Tuning a nanobody's CDR3 against TatB

The starting design is a nanobody modelled with its CDR3 loop lying along preprotein translocase subunit TatB from Ligilactobacillus agilis. All structures and binding effects described here are computed, and none has been measured. Numbering runs sequentially along each chain, not by an antibody scheme.

Target sequence: MGRTITEAALEEASLKAMNELIQQHQLADKQIAANILKVTKGTTGPSLDDLDQQLEDQQLLLLSMSTHNKNVEQLTEQVQALRKQREQLIQQEIDHDIKRSNLKNIQSFFQTYQGGLTKFDEKLVRLLIEKITVFKSKIEFTFKDGEVITIKA

Starting nanobody: QVQLQESGGGLVQPGGSLRLSCSASGSTSGINTMGWYRQALGKQRELVANINSGGITNYIDSVKGRFTISRDNAKNMVYLQMNSLKPEDTAVYFCNAEKPLRGFAGIIAEYWGQGTQVTVSS

Co-folded model of the target and the binder:
């Protein structure tokens, strides 16, 4: 089973996109450092520990007020809102950890391939590319650091 | 490469019907999921319906019971039958296909058509 011309064209486009990313690498390094700092310092709401304490306090209050149906309904809604907020914060922390790992991988790639790439390597696709979006007249390569590079078809 | 071409859009009165078609050509082997998205003026593109290669369908709530997606794997076609159309269904409708790329570490490539306008107005 041989490769198709369409697959070869996509490989060539991805190589071009990766080389454009390498040539932007000084700006990308500055942006990566800024993004890591922003993610680290971007948590301005309640911490997970704060939400856990609020949830525990509201659950204890709910138990103590079990004889007041109107109060129980409002308190139950508050507890559910705190649980949803906690779930969202946990997901945000997971997403931030993945993003930090991807950014560090991309920094290591730049250290290794400063001179550019001459041929397609599937290992680099796995390391660098998040997704490929194909339009009639262009191909967008979304890299794991969030950069999008567009190659015209 | 997969190329998608939509057809079937147009102007229709409320309560009317339209049938959208999307033809996939090129390297169509391995397409997992095909579907329809729409984008109204000033709004984000949203899923309308999709269908996997085994025929399992998903719809957003606002179109359930009114829209039907179907797929002809032999012809590489996907269809959206839109009945009981409402003004809020007015949008550009885009065909979408997702295909894992063998030589690209299994990365899912997303393919999009150029869209077809659907306008529901009296």
């Amino acid at each position: 089973m041989g490769r198709t011309i369409t697959e070869a064209a996509l490989e060539e486009a991805s190589l071009k996109a990766m080389n454009e990313l390498i040539q932007q690498h000084q700006l990308a390094d500055k942006q990566i450092a800024a993004n890591i700092l922003k993610v680290t310092k971007g948590t301005t709401g309640p911490s997970l520990d704060d939400l856990d304490q609020q949830l525990e306090d509201q659950q204890l209050l709910l138990l103590s007020m079990s004889t007041h149906n109107k109060n129980v309904e409002q308190l139950t809604e508050q507890v559910q809102a705190l649980r949803k907020q906690r779930e969202q914060l946990i997901q945000q922390e997971i997403d931030h950890d993945i993003k930090r790992s991807n950014l560090k991988n991309i920094q290591s790639f730049f250290q290794t391939y400063q001179g550019g790439l001459t041929k397609f390597d599937e290992k680099l696709v796995r390391l660098l590319i998040e997704k490929i979006t194909v339009f009639k007249s262009k191909i967008e390569f979304t890299f794991k650091d969030g950069e999008v590079i567009t190659i015209k078809a | 490469q997969v190329q998608l071409q939509e057809s079937g859009g147009g102007l229709v009165q409320p309560g009317g019907s339209l049938r959208l078609s999307c033809s996939a050509s090129g390297s169509t082997s391995g397409i997992n999921t095909m579907g329809w998205y729409r984008q109204a003026l000033g709004k984000q593109r949203e899923l309308v319906a999709n269908i996997n290669s085994g025929g399992i369908t998903n719809y957003i709530d606002s179109v359930k019971g009114r829209f039907t997606i179907s797929r002809d794997n032999a012809k590489n076609m996907v269809y959206l039958q839109m009945n009981s159309l409402k003004p809020e269904d007015t949008a550009v409708y885009f065909c979408n296909a997702e295909k894992p790329l063998r030589g690209f570490a299994g990365i899912i490539a997303e393919y999009w058509g150029q869209g077809t306008q659907v306008t529901v107005s009296s």

The nanobody's Glu110 and framework Trp112 pair backbone to backbone with a TatB strand at Ile132 and Val134. Its Phe104 nestles among the target's Leu10, Glu11, Phe120, Val125 and Ile132, while its Arg102 forms a salt bridge with the target's Glu7. Each variant is compared with the parent sequence, the best design up to that point.

Q: What do glutamate in place of Ala105 and valine in place of Ile107 do?

A: Predicted affinity falls, and the parent stays. Ala105 sat against TatB's Glu122 and Arg126, and Ile107 against its Val125, Ile129, Lys131 and Ile132. The variant cannot be placed reliably, so its contacts are unknown. A new acid near Glu122 may be repelled, but neither swap is tested alone.

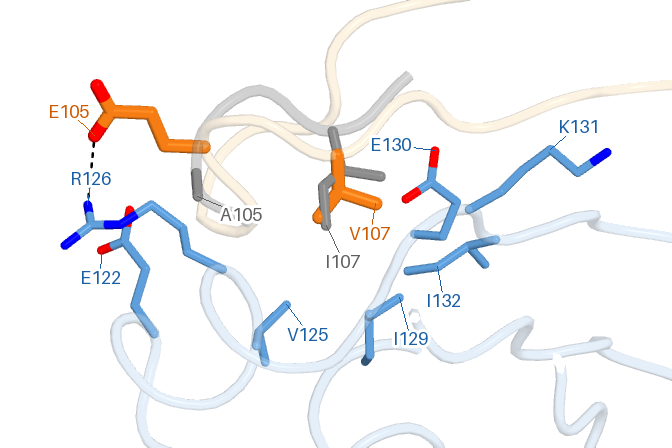
Val107 and Glu105 near TatB's Glu122, Val125, Arg126 and Ile132, with old side chains gray, new ones orange and target residues blue. Each close-up shows one of several predicted models, with close polar atoms joined by dashes; the text follows the consensus of the predictions, so the two can differ.

Q: How does valine fare in place of both Ile107 and Ala109?

A: Predicted binding is stronger, and both swaps carry forward. Val107 keeps isoleucine's partners, while Val109 rests on TatB's Ile132, which alanine only grazed. The binder's Ile108 gains backbone hydrogen bonds to the target's Glu130 and Ile132, though Leu101 and Ala105 lose some contact. Fuller hydrophobic cover and longer strand pairing may explain the gain.

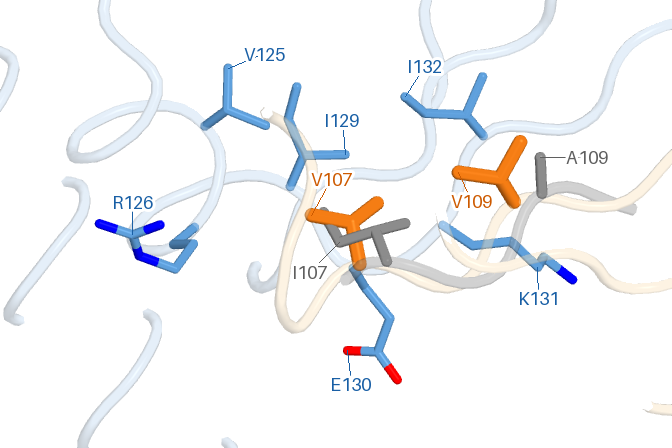
Val107 and Val109 beside TatB's Val125, Ile129, Lys131 and Ile132.

Q: What about arginine in place of Ile108, with phenylalanine in place of Tyr111?

A: Predicted affinity rises, and this becomes the parent sequence. Phe111 touches TatB's Val134 as tyrosine did, and the binder's Trp112 picks up the target's Thr133. Arg108 keeps the backbone bond to Ile132 but puts positive charge near the target's Lys131, which loses a salt bridge to the binder's Glu110. These contacts do not readily explain the result.

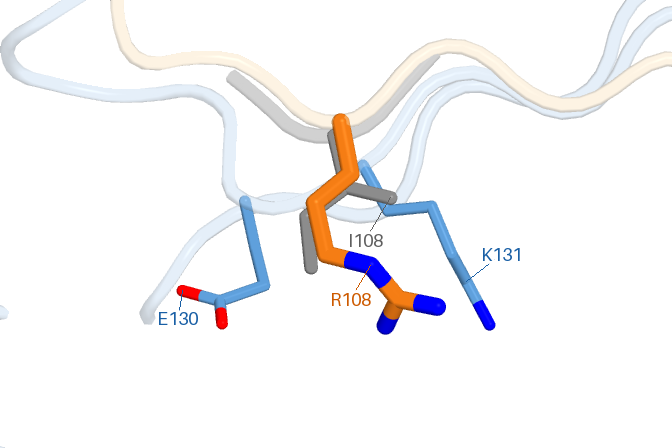
Arginine in place of Ile108, beside TatB's Glu130 and Lys131.

Q: What follows from glutamine in place of Arg102 and lysine in place of Val107?

A: The predicted loss is large, and both swaps are dropped. No dependable pose emerges. Arg102 was only brushing TatB's Glu7, whereas Val107 lay against its Val125, Lys131 and Ile132. A positive charge in that largely nonpolar spot is the likelier culprit, though unproven.

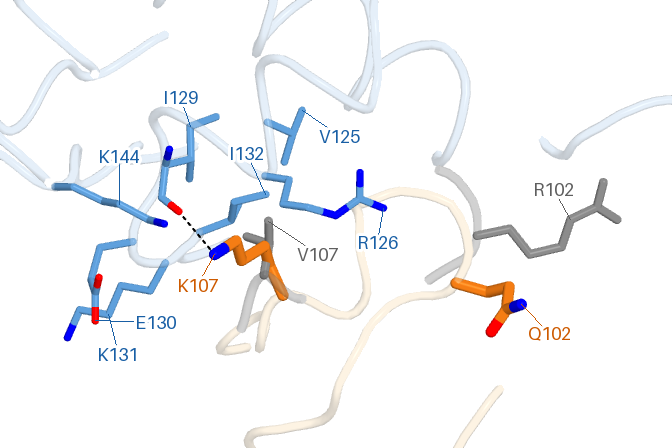
Lys107 and Gln102, with TatB's Val125, Arg126, Lys131 and Ile132.

Q: How do isoleucine in place of Phe104 and asparagine in place of Glu110 perform?

A: Predicted binding is far weaker, so the parent remains. Again the model finds no convincing placement. Glu110 bonded to TatB through its backbone, which asparagine could also do. Phe104 filled the pocket around the target's Leu10, Phe120 and Val125, and branched isoleucine may be a poor substitute for its flat ring.

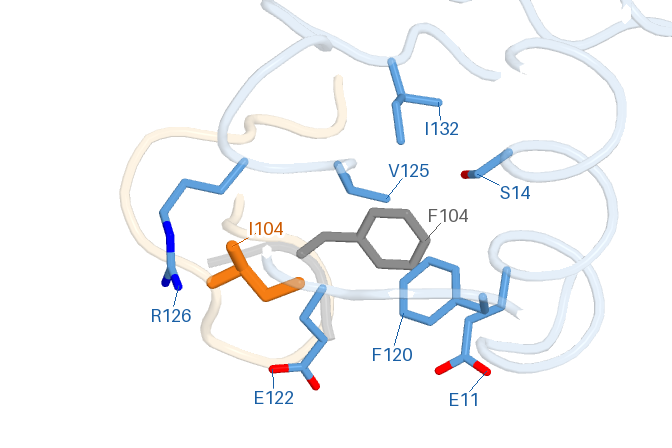
Isoleucine in place of Phe104, among TatB's Glu11, Phe120, Val125 and Ile132.

Q: What does histidine in place of Pro100 do?

A: Predicted affinity is essentially unchanged, and proline stays. Neither residue keeps steady contact with TatB. The binder's Glu110 gains bonds to the target's Lys131 and Thr133 while Trp112 loses its backbone bond to Val134, shifts that may offset each other.

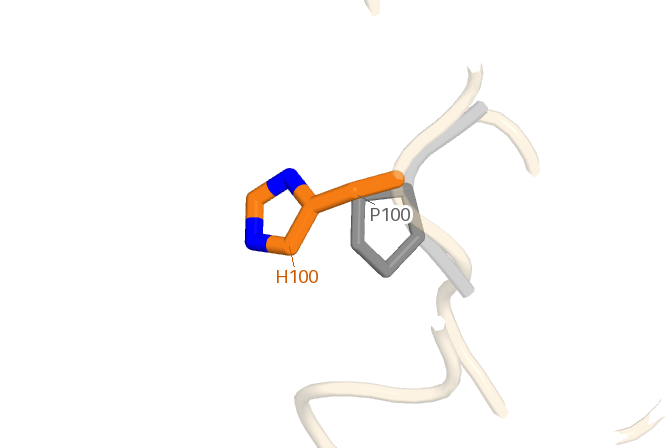
Histidine in place of Pro100, with no target residue near enough to draw.

Q: And tyrosine in place of both Ala105 and Phe111?

A: The pair is predicted to diminish binding and is set aside. Tyr105 only skims TatB's Glu122 and Arg126, as alanine did, and Tyr111 still meets its Val134. The contacts offer no clear reason for the loss.

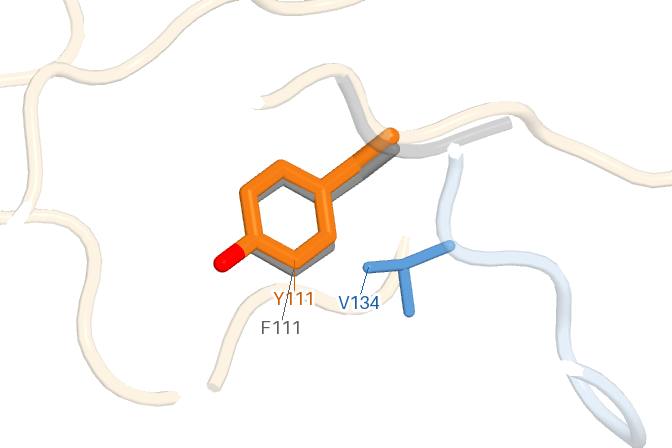
Tyrosine in place of Phe111, next to TatB's Val134.

Q: What happens with tryptophan in place of Phe104 and phenylalanine in place of Val109?

A: Predicted affinity falls sharply, and neither is kept. Both residues reach further: Trp104 adds TatB's Ser14, and Phe109 adds its Leu10 and Val134. But the binder's Val107 loses the target's Val125, and Trp112 loses its backbone bond to Val134. The added bulk may pry the loop out of position, despite new salt bridges elsewhere.

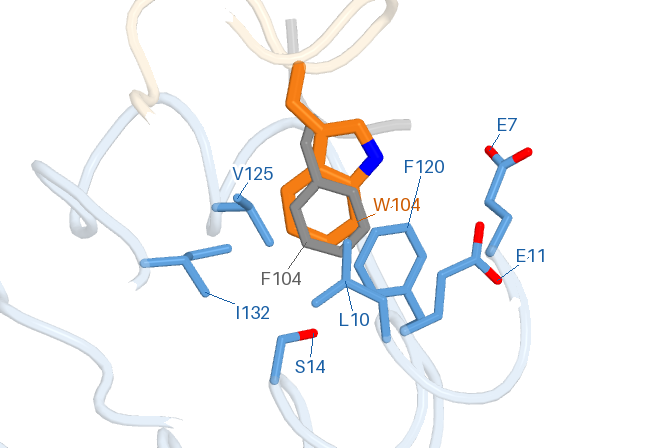
Tryptophan in place of Phe104, among TatB's Leu10, Ser14, Phe120, Val125 and Ile132.

Q: What is the effect of arginine in place of Gly103?

A: It is predicted to boost binding and joins the parent sequence. Glycine hardly reached TatB's Phe120 and Glu122. Arginine lies against both, forms salt bridges with the target's Glu11 and Glu122, and hydrogen-bonds to Glu7 through its backbone. A long, positive side chain appears well matched to this acidic rim. The binder's Gln1 also gains a backbone bond to the target's Ile5.

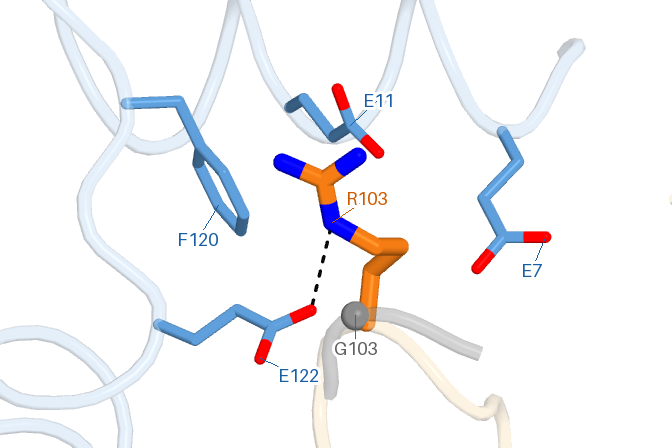
Arginine in place of Gly103, with TatB's Glu7, Glu11, Phe120 and Glu122.

Q: How do aspartate in place of Phe104 and threonine in place of Val107 fare?

A: This is a large predicted loss, and the parent stands. Asp104 gives up the ring's pocket contacts and sits near the like charge of TatB's Glu122, while the binder's Arg103 loses the target's Glu7. Thr107 still touches Val125 and Ile132, though no longer Lys131, so the vacated pocket seems the main problem.

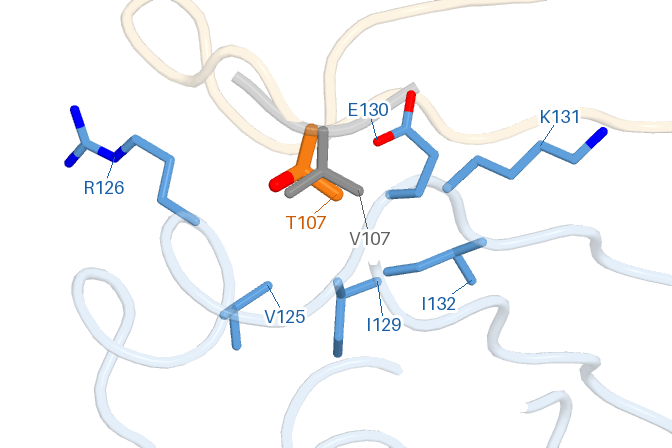
Threonine in place of Val107, near TatB's Val125, Lys131 and Ile132.

Q: What about glutamate in place of Phe104, on its own?

A: Predicted binding is much weaker, so phenylalanine stays. Glu104 leaves the pocket and merely grazes TatB's Arg126. The binder's Arg103 again loses the target's Glu7, and a new salt bridge from Arg102 to Glu11 does not compensate. This lone swap suggests that Phe104 anchors the surrounding loop.

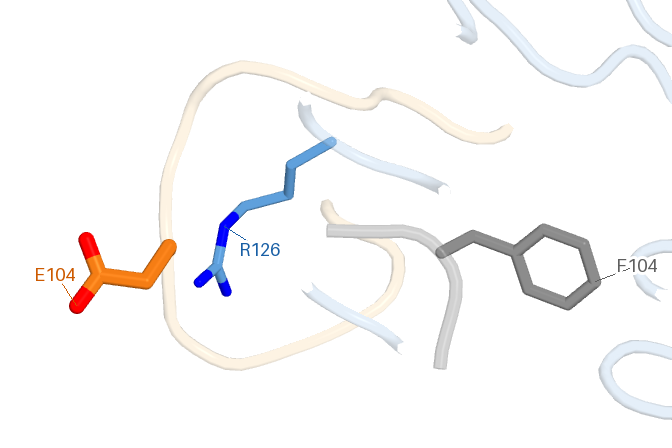
Glutamate in place of Phe104 near TatB's Arg126, with the old binder overlaid on the new pose.

Q: What do histidine in place of Arg103 and isoleucine in place of Glu110 do?

A: Predicted affinity holds about level, and the parent is retained. His103 lacks arginine's salt bridges but hydrogen-bonds to TatB's Glu122 and keeps contact with its Glu7 and Phe120. Ile110 preserves the pairing with the target's Ile132 and Val134, as expected for bonds made by the backbone.

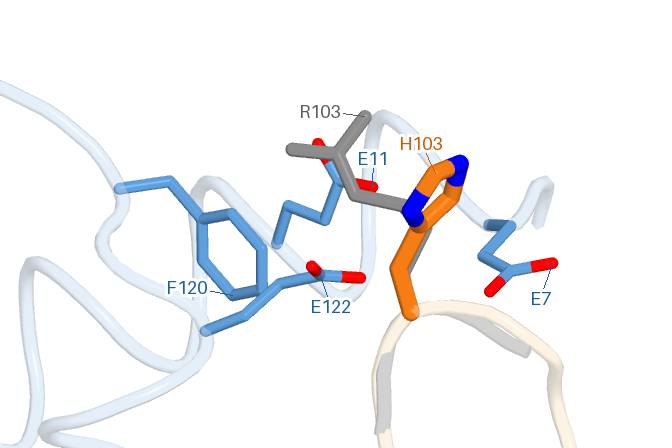
Histidine in place of Arg103, with TatB's Glu7, Glu11, Phe120 and Glu122.

Q: How about glycine in place of Arg103 and aspartate in place of Glu110?

A: The result is a predicted loss, and both are discarded. Gly103 surrenders the bonds to TatB's glutamates. Asp110 keeps its strand pairing, although the binder's Arg108 loses a backbone bond to the target's Glu130. Since arginine alone improved on glycine earlier, its removal probably contributes.

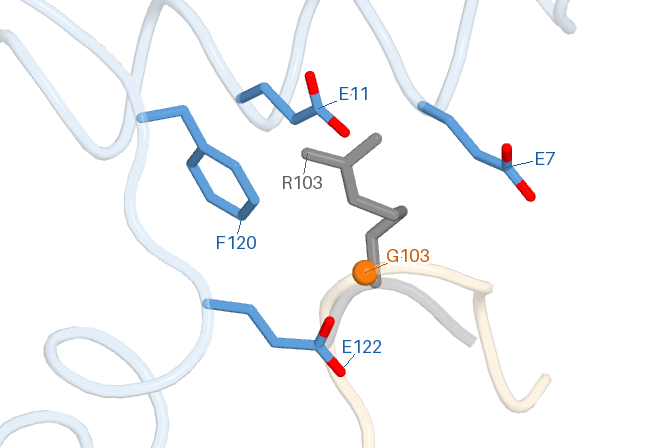
Glycine in place of Arg103, facing TatB's Glu7, Glu11, Phe120 and Glu122.

Q: What comes of tyrosine in place of Arg103 and leucine in place of Val107?

A: Predicted affinity drops steeply, leaving the parent in place. The pose is too uncertain to read contacts from. Tyrosine cannot form arginine's salt bridges, and leucine branches differently from valine and may fit poorly against TatB's Val125 and Ile132. Either swap could be responsible.

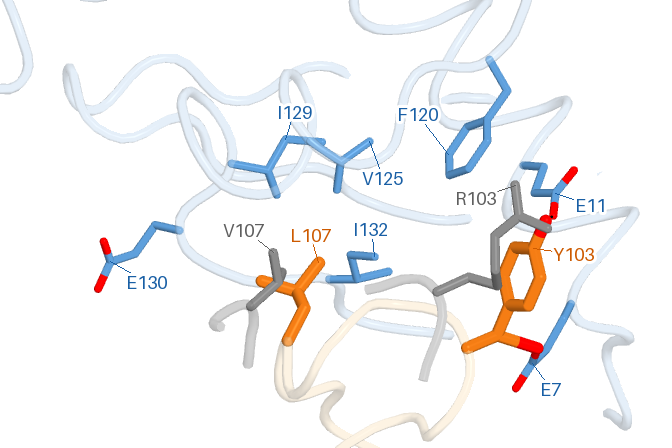
Tyr103 and Leu107, with TatB's Glu7, Glu11, Phe120, Val125 and Ile132.

Q: What does histidine in place of Arg103 do alone?

A: Predicted binding hardly changes, and arginine stays. Histidine keeps the backbone bond to TatB's Glu7, touches its Phe120 and hydrogen-bonds to its Glu11. Salt bridges therefore seem optional if a suitably shaped hydrogen-bond donor occupies the rim.

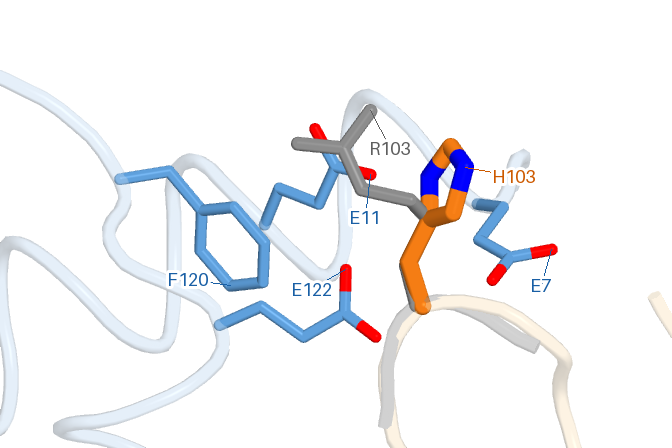
Histidine in place of Arg103, beside TatB's Glu7, Glu11, Phe120 and Glu122.

The best design overall carries Arg103, Val107, Arg108, Val109 and Phe111. Its predicted binding is far stronger than the starting design's, though the modelled interface is only moderately certain.

Final nanobody: QVQLQESGGGLVQPGGSLRLSCSASGSTSGINTMGWYRQALGKQRELVANINSGGITNYIDSVKGRFTISRDNAKNMVYLQMNSLKPEDTAVYFCNAEKPLRRFAGVRVEFWGQGTQVTVSS

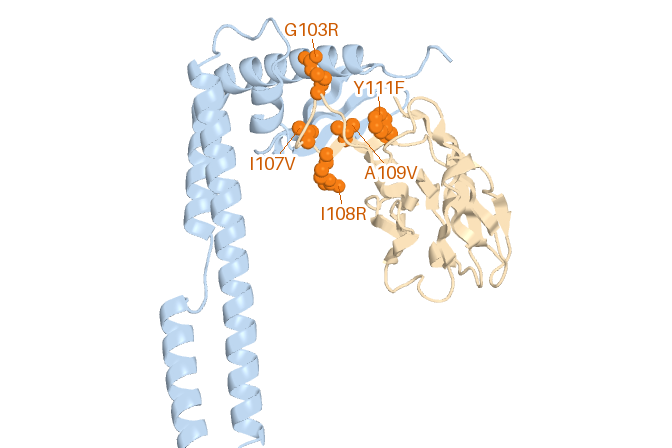
The final complex, with TatB pale blue, the nanobody pale orange and side chains that differ from the start as orange spheres.

So what does TatB want? The predictions favor phenylalanine at binder position 104, in the pocket lined by the target's Leu10, Phe120, Val125 and Ile132. Beside it, they favor arginine or histidine at 103, facing the target's glutamates, and compact, nonpolar valines at 107 and 109, against its Ile132. Binder residues 108, 110 and 112 should keep their backbone pairing with the target's strand from Glu130 to Val134. The side chain at 110 appears more negotiable, while Arg108 and Phe111 helped as a pair for unclear reasons.

The predictions argue most clearly against an acid at 104 and glycine at 103. Other replacements for Phe104, lysine or leucine at 107 and a bulky ring at 109 also look risky, though each was tried only alongside another swap.